A binder for this site must satisfy several kinds of chemistry at once. The target, a cupin 2 conserved barrel domain-containing protein from Bacteroidia, presents β-strands with backbone groups available for hydrogen bonding, and its greasy side chains lie close to acidic ones. The binder is a nanobody, numbered sequentially along its chain. All structures and binding effects described here come from computation, and none is a laboratory measurement.

Target sequence: MKGELNSKILVNRPDKQVVLTIIHKDTEIDSFQSDDSVTLFVVGGKLKLHTRKESIILKEGQLLKLHKKVNYSFTTWKETVFLLTIVNR

Starting nanobody: QVQLVESGGGVVQPGRSLRLSCAASGSVDGIYTMGWYRQAPGKQRELVASINAGDGSTNYADSVKGRFTISRDNSKNTMYLQMNSLKPEDTAVYYCYAIRTRRVGPRPLIKIRYWGQGTQVTVSS

The two are predicted to dock like this:
Amino acid sequence: MKGELNSKILVNRPDKQVVLTIIHKDTEIDSFQSDDSVTLFVVGGKLKLHTRKESIILKEGQLLKLHKKVNYSFTTWKETVFLLTIVNR
Amino acid sequence: QVQLVESGGGVVQPGRSLRLSCAASGSVDGIYTMGWYRQAPGKQRELVASINAGDGSTNYADSVKGRFTISRDNSKNTMYLQMNSLKPEDTAVYYCYAIRTRRVGPRPLIKIRYWGQGTQVTVSS
């Protein structure tokens, strides 16, 4: 895959999208934020998420619901594939 | 992907000047922030200067204000750091960085940080 991050919309319905995202190893995402409800599921690899005061490591098969309008930072140590389920009211 | 290539580092005597360059290539659309960090031996990487492509605003570490000037040539996707009145304390590896803004899916925004490989600046007698 080309670039540090690639994504593809797998499901695109009026109120719900599912987005597959592939991130290269050693990628730093300084900011991820959404006004929509987002659930992140790690398909493969490992992803570190942090906010201002806490961090969590998600491994393959783990899922986290992201809070609306909260800014998250991501880092990876290896190629990581995850699904974003985005729900719009 | 974005590649950042630094140039212009070297060994100079105190009081002299150097000009660092950082050229961005690849998927350069959406790069709105560029800048420089430095890391001296045994120390953490610290921000030196940054520049915003939109309004041209700049930010400098207190330790370099008045001596260093950051500028950007948007037509060449190249950023410069003019370093005047260099001091031994400026000795470090200087890293170019860039932040690219993208969307993932329909609305979520992400900011991806990219780093260059670094260029050594040594200020000594």

The nanobody engages mainly through its CDR3 loop. Binder residues L109, K111 and R113 hydrogen-bond, backbone to backbone, with the target stretch from E28 to Q33, while P108 and I110 rest against target F32. Each design is made from the best so far, the incumbent, and compared with it. Mutations are always in the binder.

The first design, P108F + K111W + R113G, is predicted to be very harmful. P108 originally nestles against target F32, S34 and I86, K111 pairs with the backbone of target D30 and S31, and R113 forms a salt bridge with target D30. The mutant cannot be placed reliably on the target. Added bulk and a lost charge are both plausible causes.

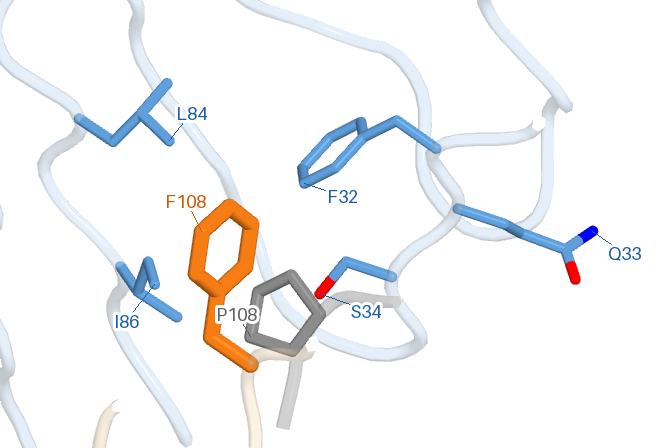
P108F beside target F32, S34 and I86, with the old side chain gray, the new one orange and target residues blue. Here and below, any dashes link polar atoms that lie close in one sampled model; a bond that most other predictions lack is treated as absent in the text.

With P108Y + I112M + R113K, the modelled interface deteriorates sharply. I112 only grazes the target, whereas the other mutations put a large ring where proline meets target F32 and alter the partner of target D30. No dependable binding mode emerges to apportion the blame.

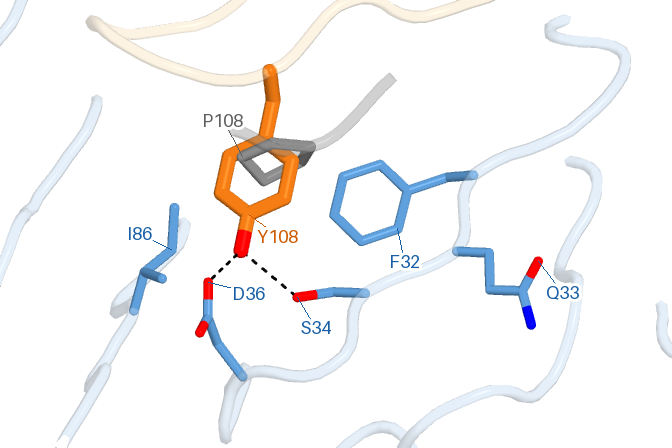
P108Y with target F32, S34 and I86.

P108R + L109R + K111I is expected to reduce affinity greatly. The backbone bonds from positions 109 and 111 to target Q33, D30 and S31 could in principle survive, but the model finds no convincing complex. A long, charged arginine may suit the partly hydrophobic surroundings of position 108 poorly.

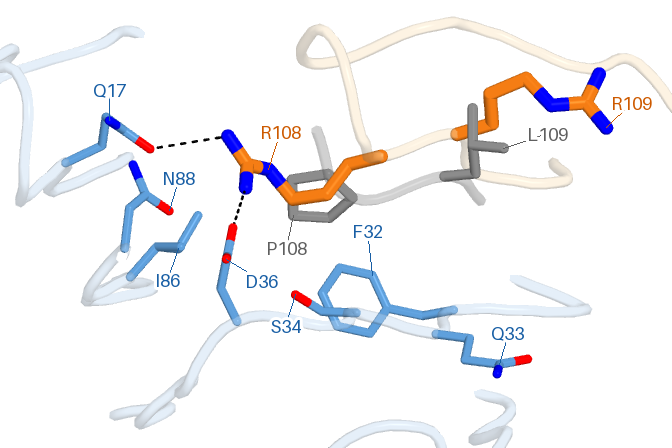
P108R and L109R near target F32, Q33, S34 and I86.

R113K alone is predicted to be deleterious. Besides its backbone bond to target E28, the arginine lies against target E28 and D30 and pairs its charge with D30. Lysine keeps the charge, yet the binder's placement becomes uncertain. The inference is that this acidic patch needs arginine's reach or its flat guanidinium group, which can donate several hydrogen bonds at once.

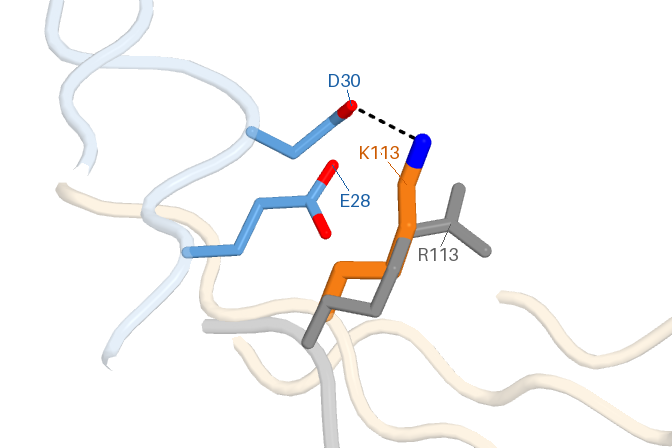
R113K beside target E28 and D30.

Predicted binding is much reduced by L109V + I112K + R113N. No trustworthy arrangement is found. Asparagine cannot replace the salt bridge to target D30, though the lysine introduced near target L5 and I29, or the valine opposite target Q33, may also contribute.

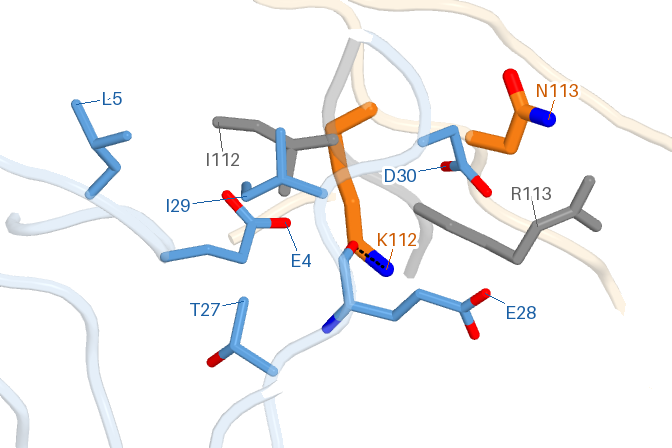
I112K and R113N with target L5, E28, I29 and D30.

R107E is predicted to be beneficial. The arginine makes a salt bridge with target D36 and a hydrogen bond to target N88. Glutamate gives these up, settles against target S34 and D35, and hydrogen-bonds to S34 and the backbone of D35. Charge alone would argue against this mutation, since both target aspartates are close, so the new fit apparently outweighs the repulsion. This design becomes the incumbent.

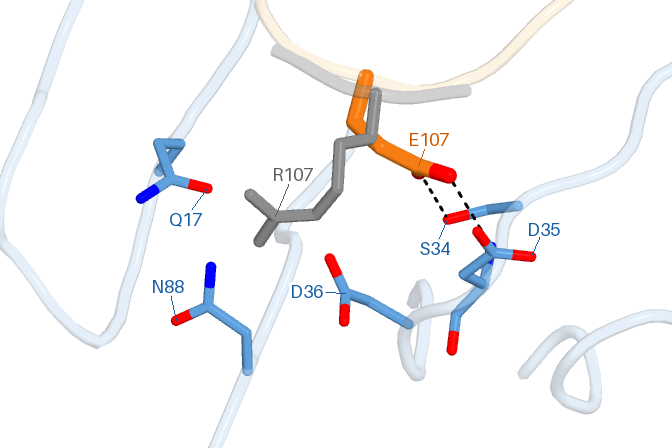
R107E among target S34, D35, D36 and N88.

L109R leaves predicted binding essentially unchanged. The backbone bond to target Q33 persists, and the arginine adds a side-chain hydrogen bond to the same residue. Such a bond may gain little when water is an equally good partner. The incumbent keeps its leucine.

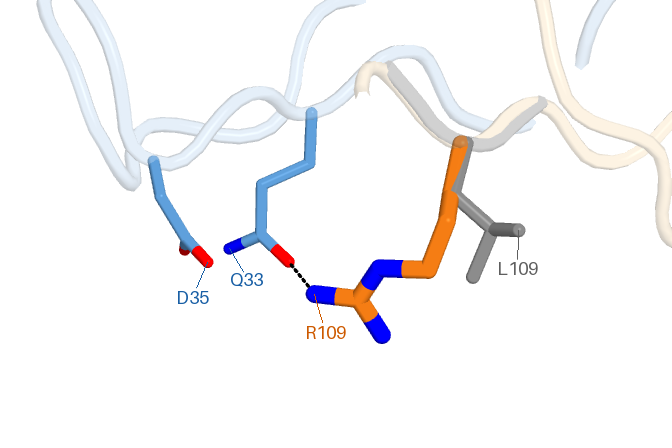
L109R with target Q33 and D35.

R102Y is predicted to be strongly deleterious. The arginine hydrogen-bonds to the backbone of target L5, and with tyrosine in its place the complex is no longer modelled with confidence. Losing that bond may matter in this sequence, but there are no new contacts to test the idea against.

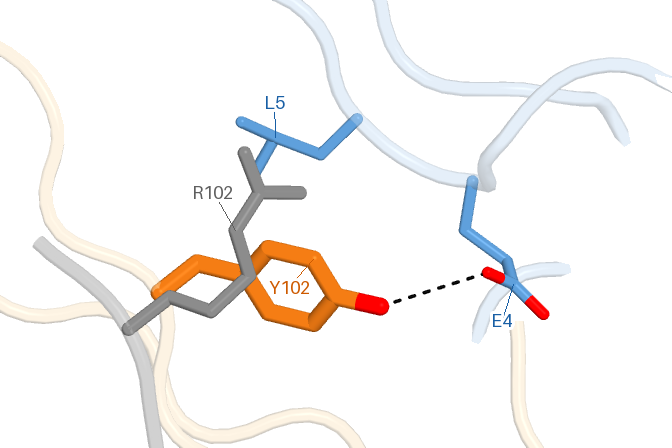
R102Y near target E4 and L5.

With Y32S + L109R + I110F, the modelled interface improves. Phenylalanine retains the isoleucine's contacts with target L5, I29 and F32 and extends to target F74 and F82. R109 bonds to target Q33 and now also forms a salt bridge with target D35, while binder position 32, in CDR1, makes no lasting contact before or after. Nearby, binder I99 meets target D30, and binder V104 shifts from target L5 to S7.

Since L109R alone is predicted to be neutral, fuller occupation of the hydrophobic pocket is an attractive explanation, although I110F is not tested separately. All three mutations pass into the new incumbent.

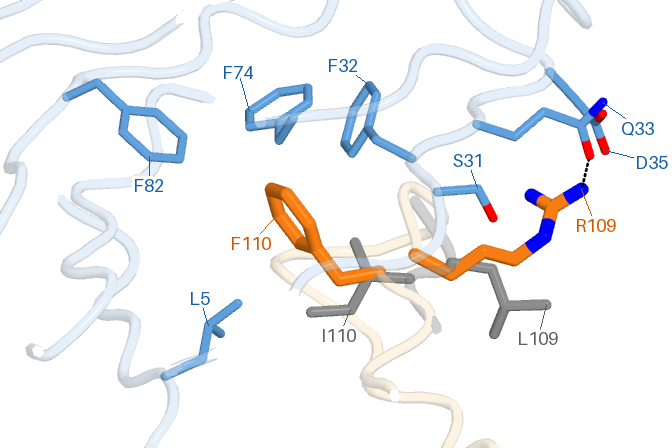
I110F and L109R with target L5, F32, Q33, D35, F74 and F82.

For R100L + P108G + F110M, the predicted effect is severely harmful. R100 has no stable target contact to lose. Glycine, however, removes the proline ring from target F32, S34 and I86, and methionine replaces the aromatic ring in the pocket. Both add flexibility, which could explain why no well-defined complex is found.

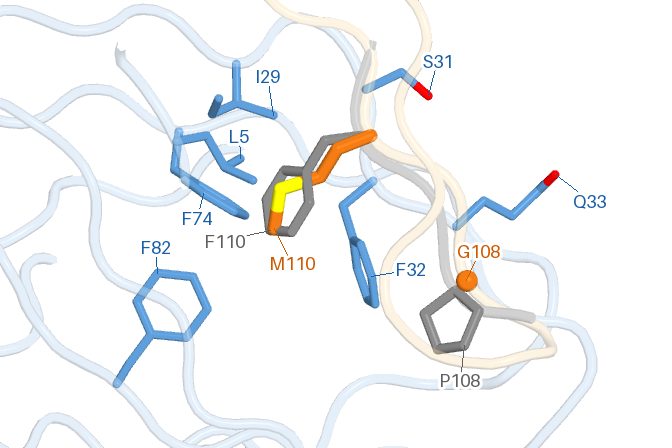
F110M and P108G with target L5, F32, F74 and F82.

R103Y + R109P + I112P is expected to cause a large loss of affinity. R103 only brushes target S7, but R109 pairs with the backbone of target Q33, and I112 leans on target L5. Proline lacks an amide hydrogen and restricts the backbone, so introducing it in this segment probably disrupts strand pairing. The mutant's own position on the target remains unresolved.

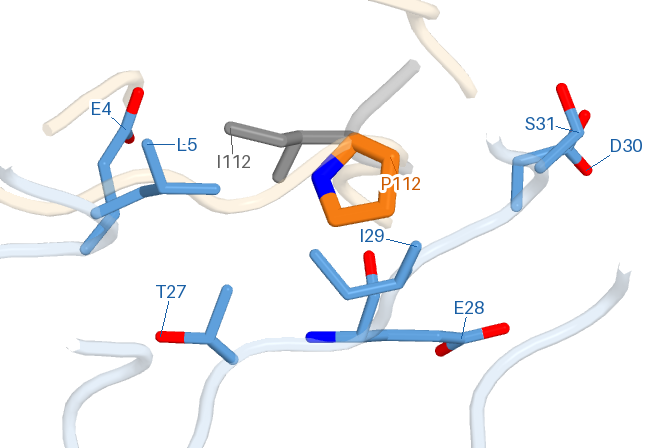
I112P, laid onto the earlier design's pose, near target L5, E28 and I29.

The modelled interface deteriorates drastically with E107A + R113S + Y114W. Alanine cannot make the glutamate's side-chain hydrogen bonds around target S34 and D35, serine cannot form a salt bridge with target D30, and tryptophan enlarges a residue that scarcely reaches target E4. No reliable complex results, consistent with the sensitivity already seen at position 113.

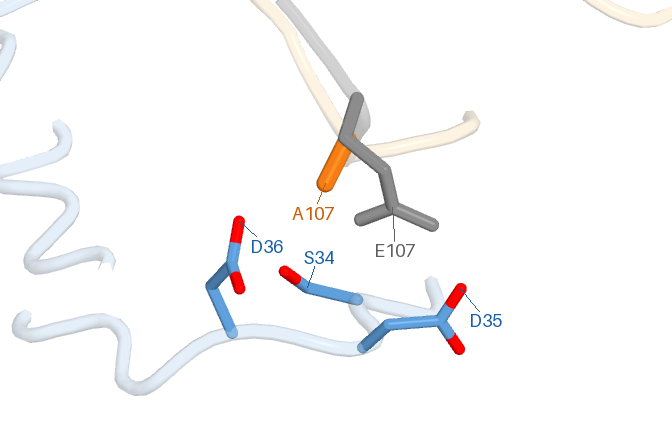
E107A beside target S34, D35 and D36.

P108Y + R109P + R113K greatly reduces predicted binding. The design again lacks a credible placement. It combines a bulky ring next to target F32, a proline opposite target Q33, and the lysine that is predicted to be harmful by itself, so it says little about any one of them.

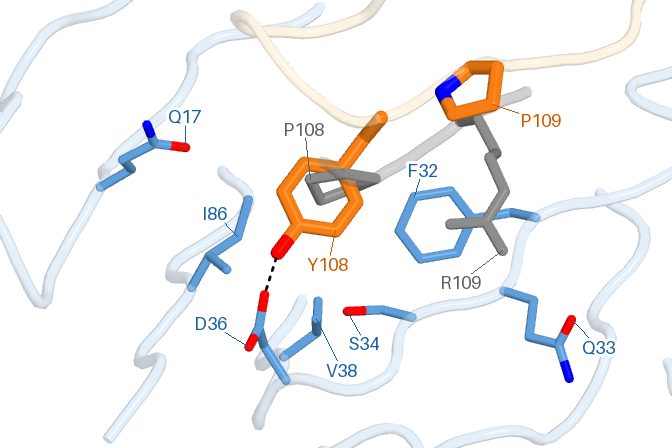
P108Y and R109P with target F32, Q33, S34 and I86.

I99L + F110L + Y114S is predicted to be harmful. L99 still touches target D30, and S114 gives up only a marginal contact with target E4. L110 keeps target L5, I29 and F32 but falls short of F74 and F82, and binder R109 loses its side-chain bond to target Q33. The retreat from the aromatic residues supports, without proving, the value of phenylalanine at position 110.

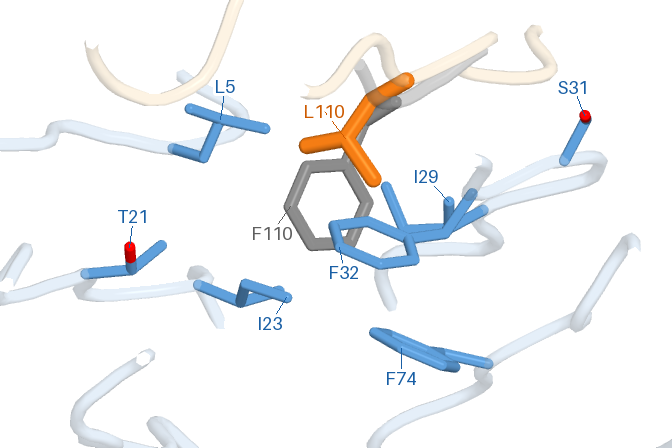
F110L with target L5, I29, F32 and F74.

R102Y + G105T + P108A is expected to enhance affinity. In place of the arginine's bond to the backbone of target L5, tyrosine lies along target L5 and N6 and hydrogen-bonds to both the backbone and side chain of target S7. T105 contacts target Q17, which binder P106 releases, and A108 keeps target F32 and S34 while losing I86. Binder F110 now reaches target L84, and binder E107 trades its contacts with target S34 for backbone pairing with D35.

R102Y alone, in an earlier incumbent, is predicted to be very harmful, so its effect appears to depend on context. Replacing a glycine and a proline may let the loop settle differently, or the previously adopted mutations may help. The combination becomes the incumbent.

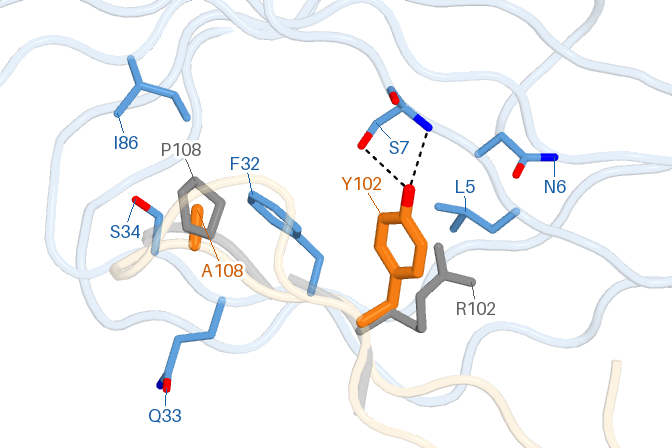
P108A and R102Y with target L5, N6, S7, F32 and S34.

Predicted binding is reduced with Y102W + R109G + Y114W. Tryptophan at 102 preserves the contacts with target L5 and N6 and the bond to the S7 side chain, but loses the bond to its backbone. G109 retains only the backbone link to target Q33. Closer contacts of binder W114, R100 and I112 with target E4 apparently fail to compensate.

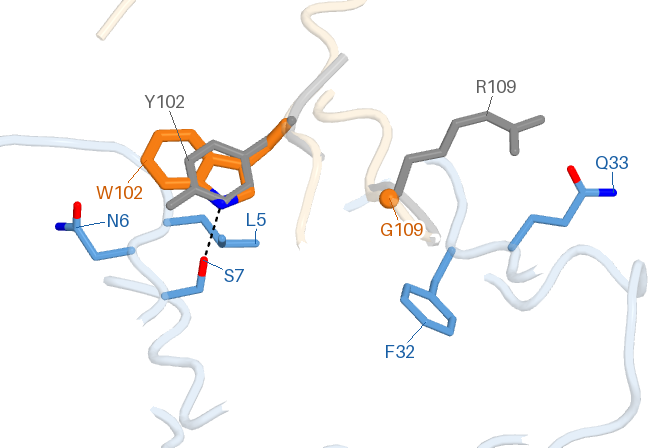
Y102W and R109G with target L5, N6, S7 and Q33.

R100P + E107L + R109S is predicted to be deleterious. Proline removes the salt bridge that R100 makes with target E4 in the incumbent, serine loses the side-chain bond to target Q33, and binder Y102 slips off target N6. L107 keeps the backbone pairing with target D35 and removes the like charge near D36, but any relief seems too small to offset the losses.

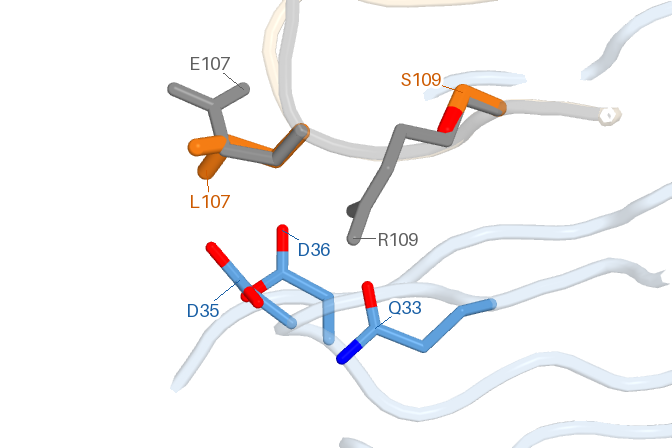
E107L and R109S with target Q33, D35 and D36.

The best design overall is therefore Y32S + R102Y + G105T + R107E + P108A + L109R + I110F. Its predicted binding is much improved over the starting nanobody, although confidence in the modelled interface is only moderate.

Final nanobody: QVQLVESGGGVVQPGRSLRLSCAASGSVDGISTMGWYRQAPGKQRELVASINAGDGSTNYADSVKGRFTISRDNSKNTMYLQMNSLKPEDTAVYYCYAIRTYRVTPEARFKIRYWGQGTQVTVSS

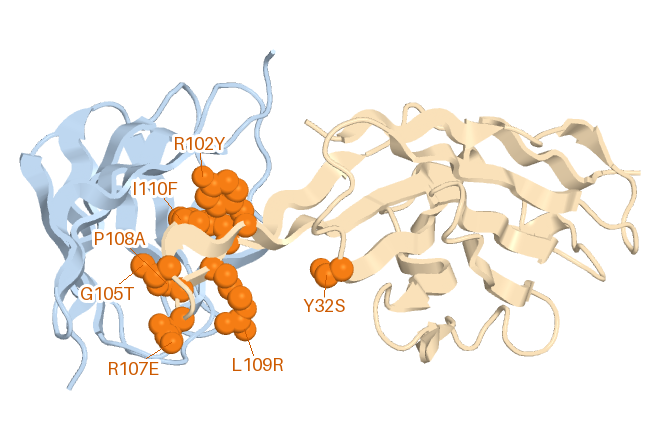
The whole final complex, with the target pale blue, the binder pale orange and side chains that differ from the start as orange spheres.

For this target, the predictions favor a CDR3 that pairs its backbone with the stretch from target E28 to D35 through binder positions 107, 109, 111 and 113. They favor arginine at 113, which forms salt bridges with target E28 and D30 in the final model, and phenylalanine at 110, seated among target L5, T21, I29, F32, F74, F82 and L84. Glutamate is preferred to arginine at 107 despite its acidic neighbors. With more doubt, because these mutations arrive together, they favor alanine at 108, threonine at 105 against target Q17, and, in that setting, tyrosine at 102 against target L5 to S7. Arginines at 100 and 109 supply polar contacts with target E4 and Q33, though their individual worth is unproven.

The predictions most directly discourage replacing R113, even with lysine. Bulky residues or glycine at 108, proline at 109 or 112, and leucine or methionine in place of F110 also look best avoided, although each is seen only alongside other mutations.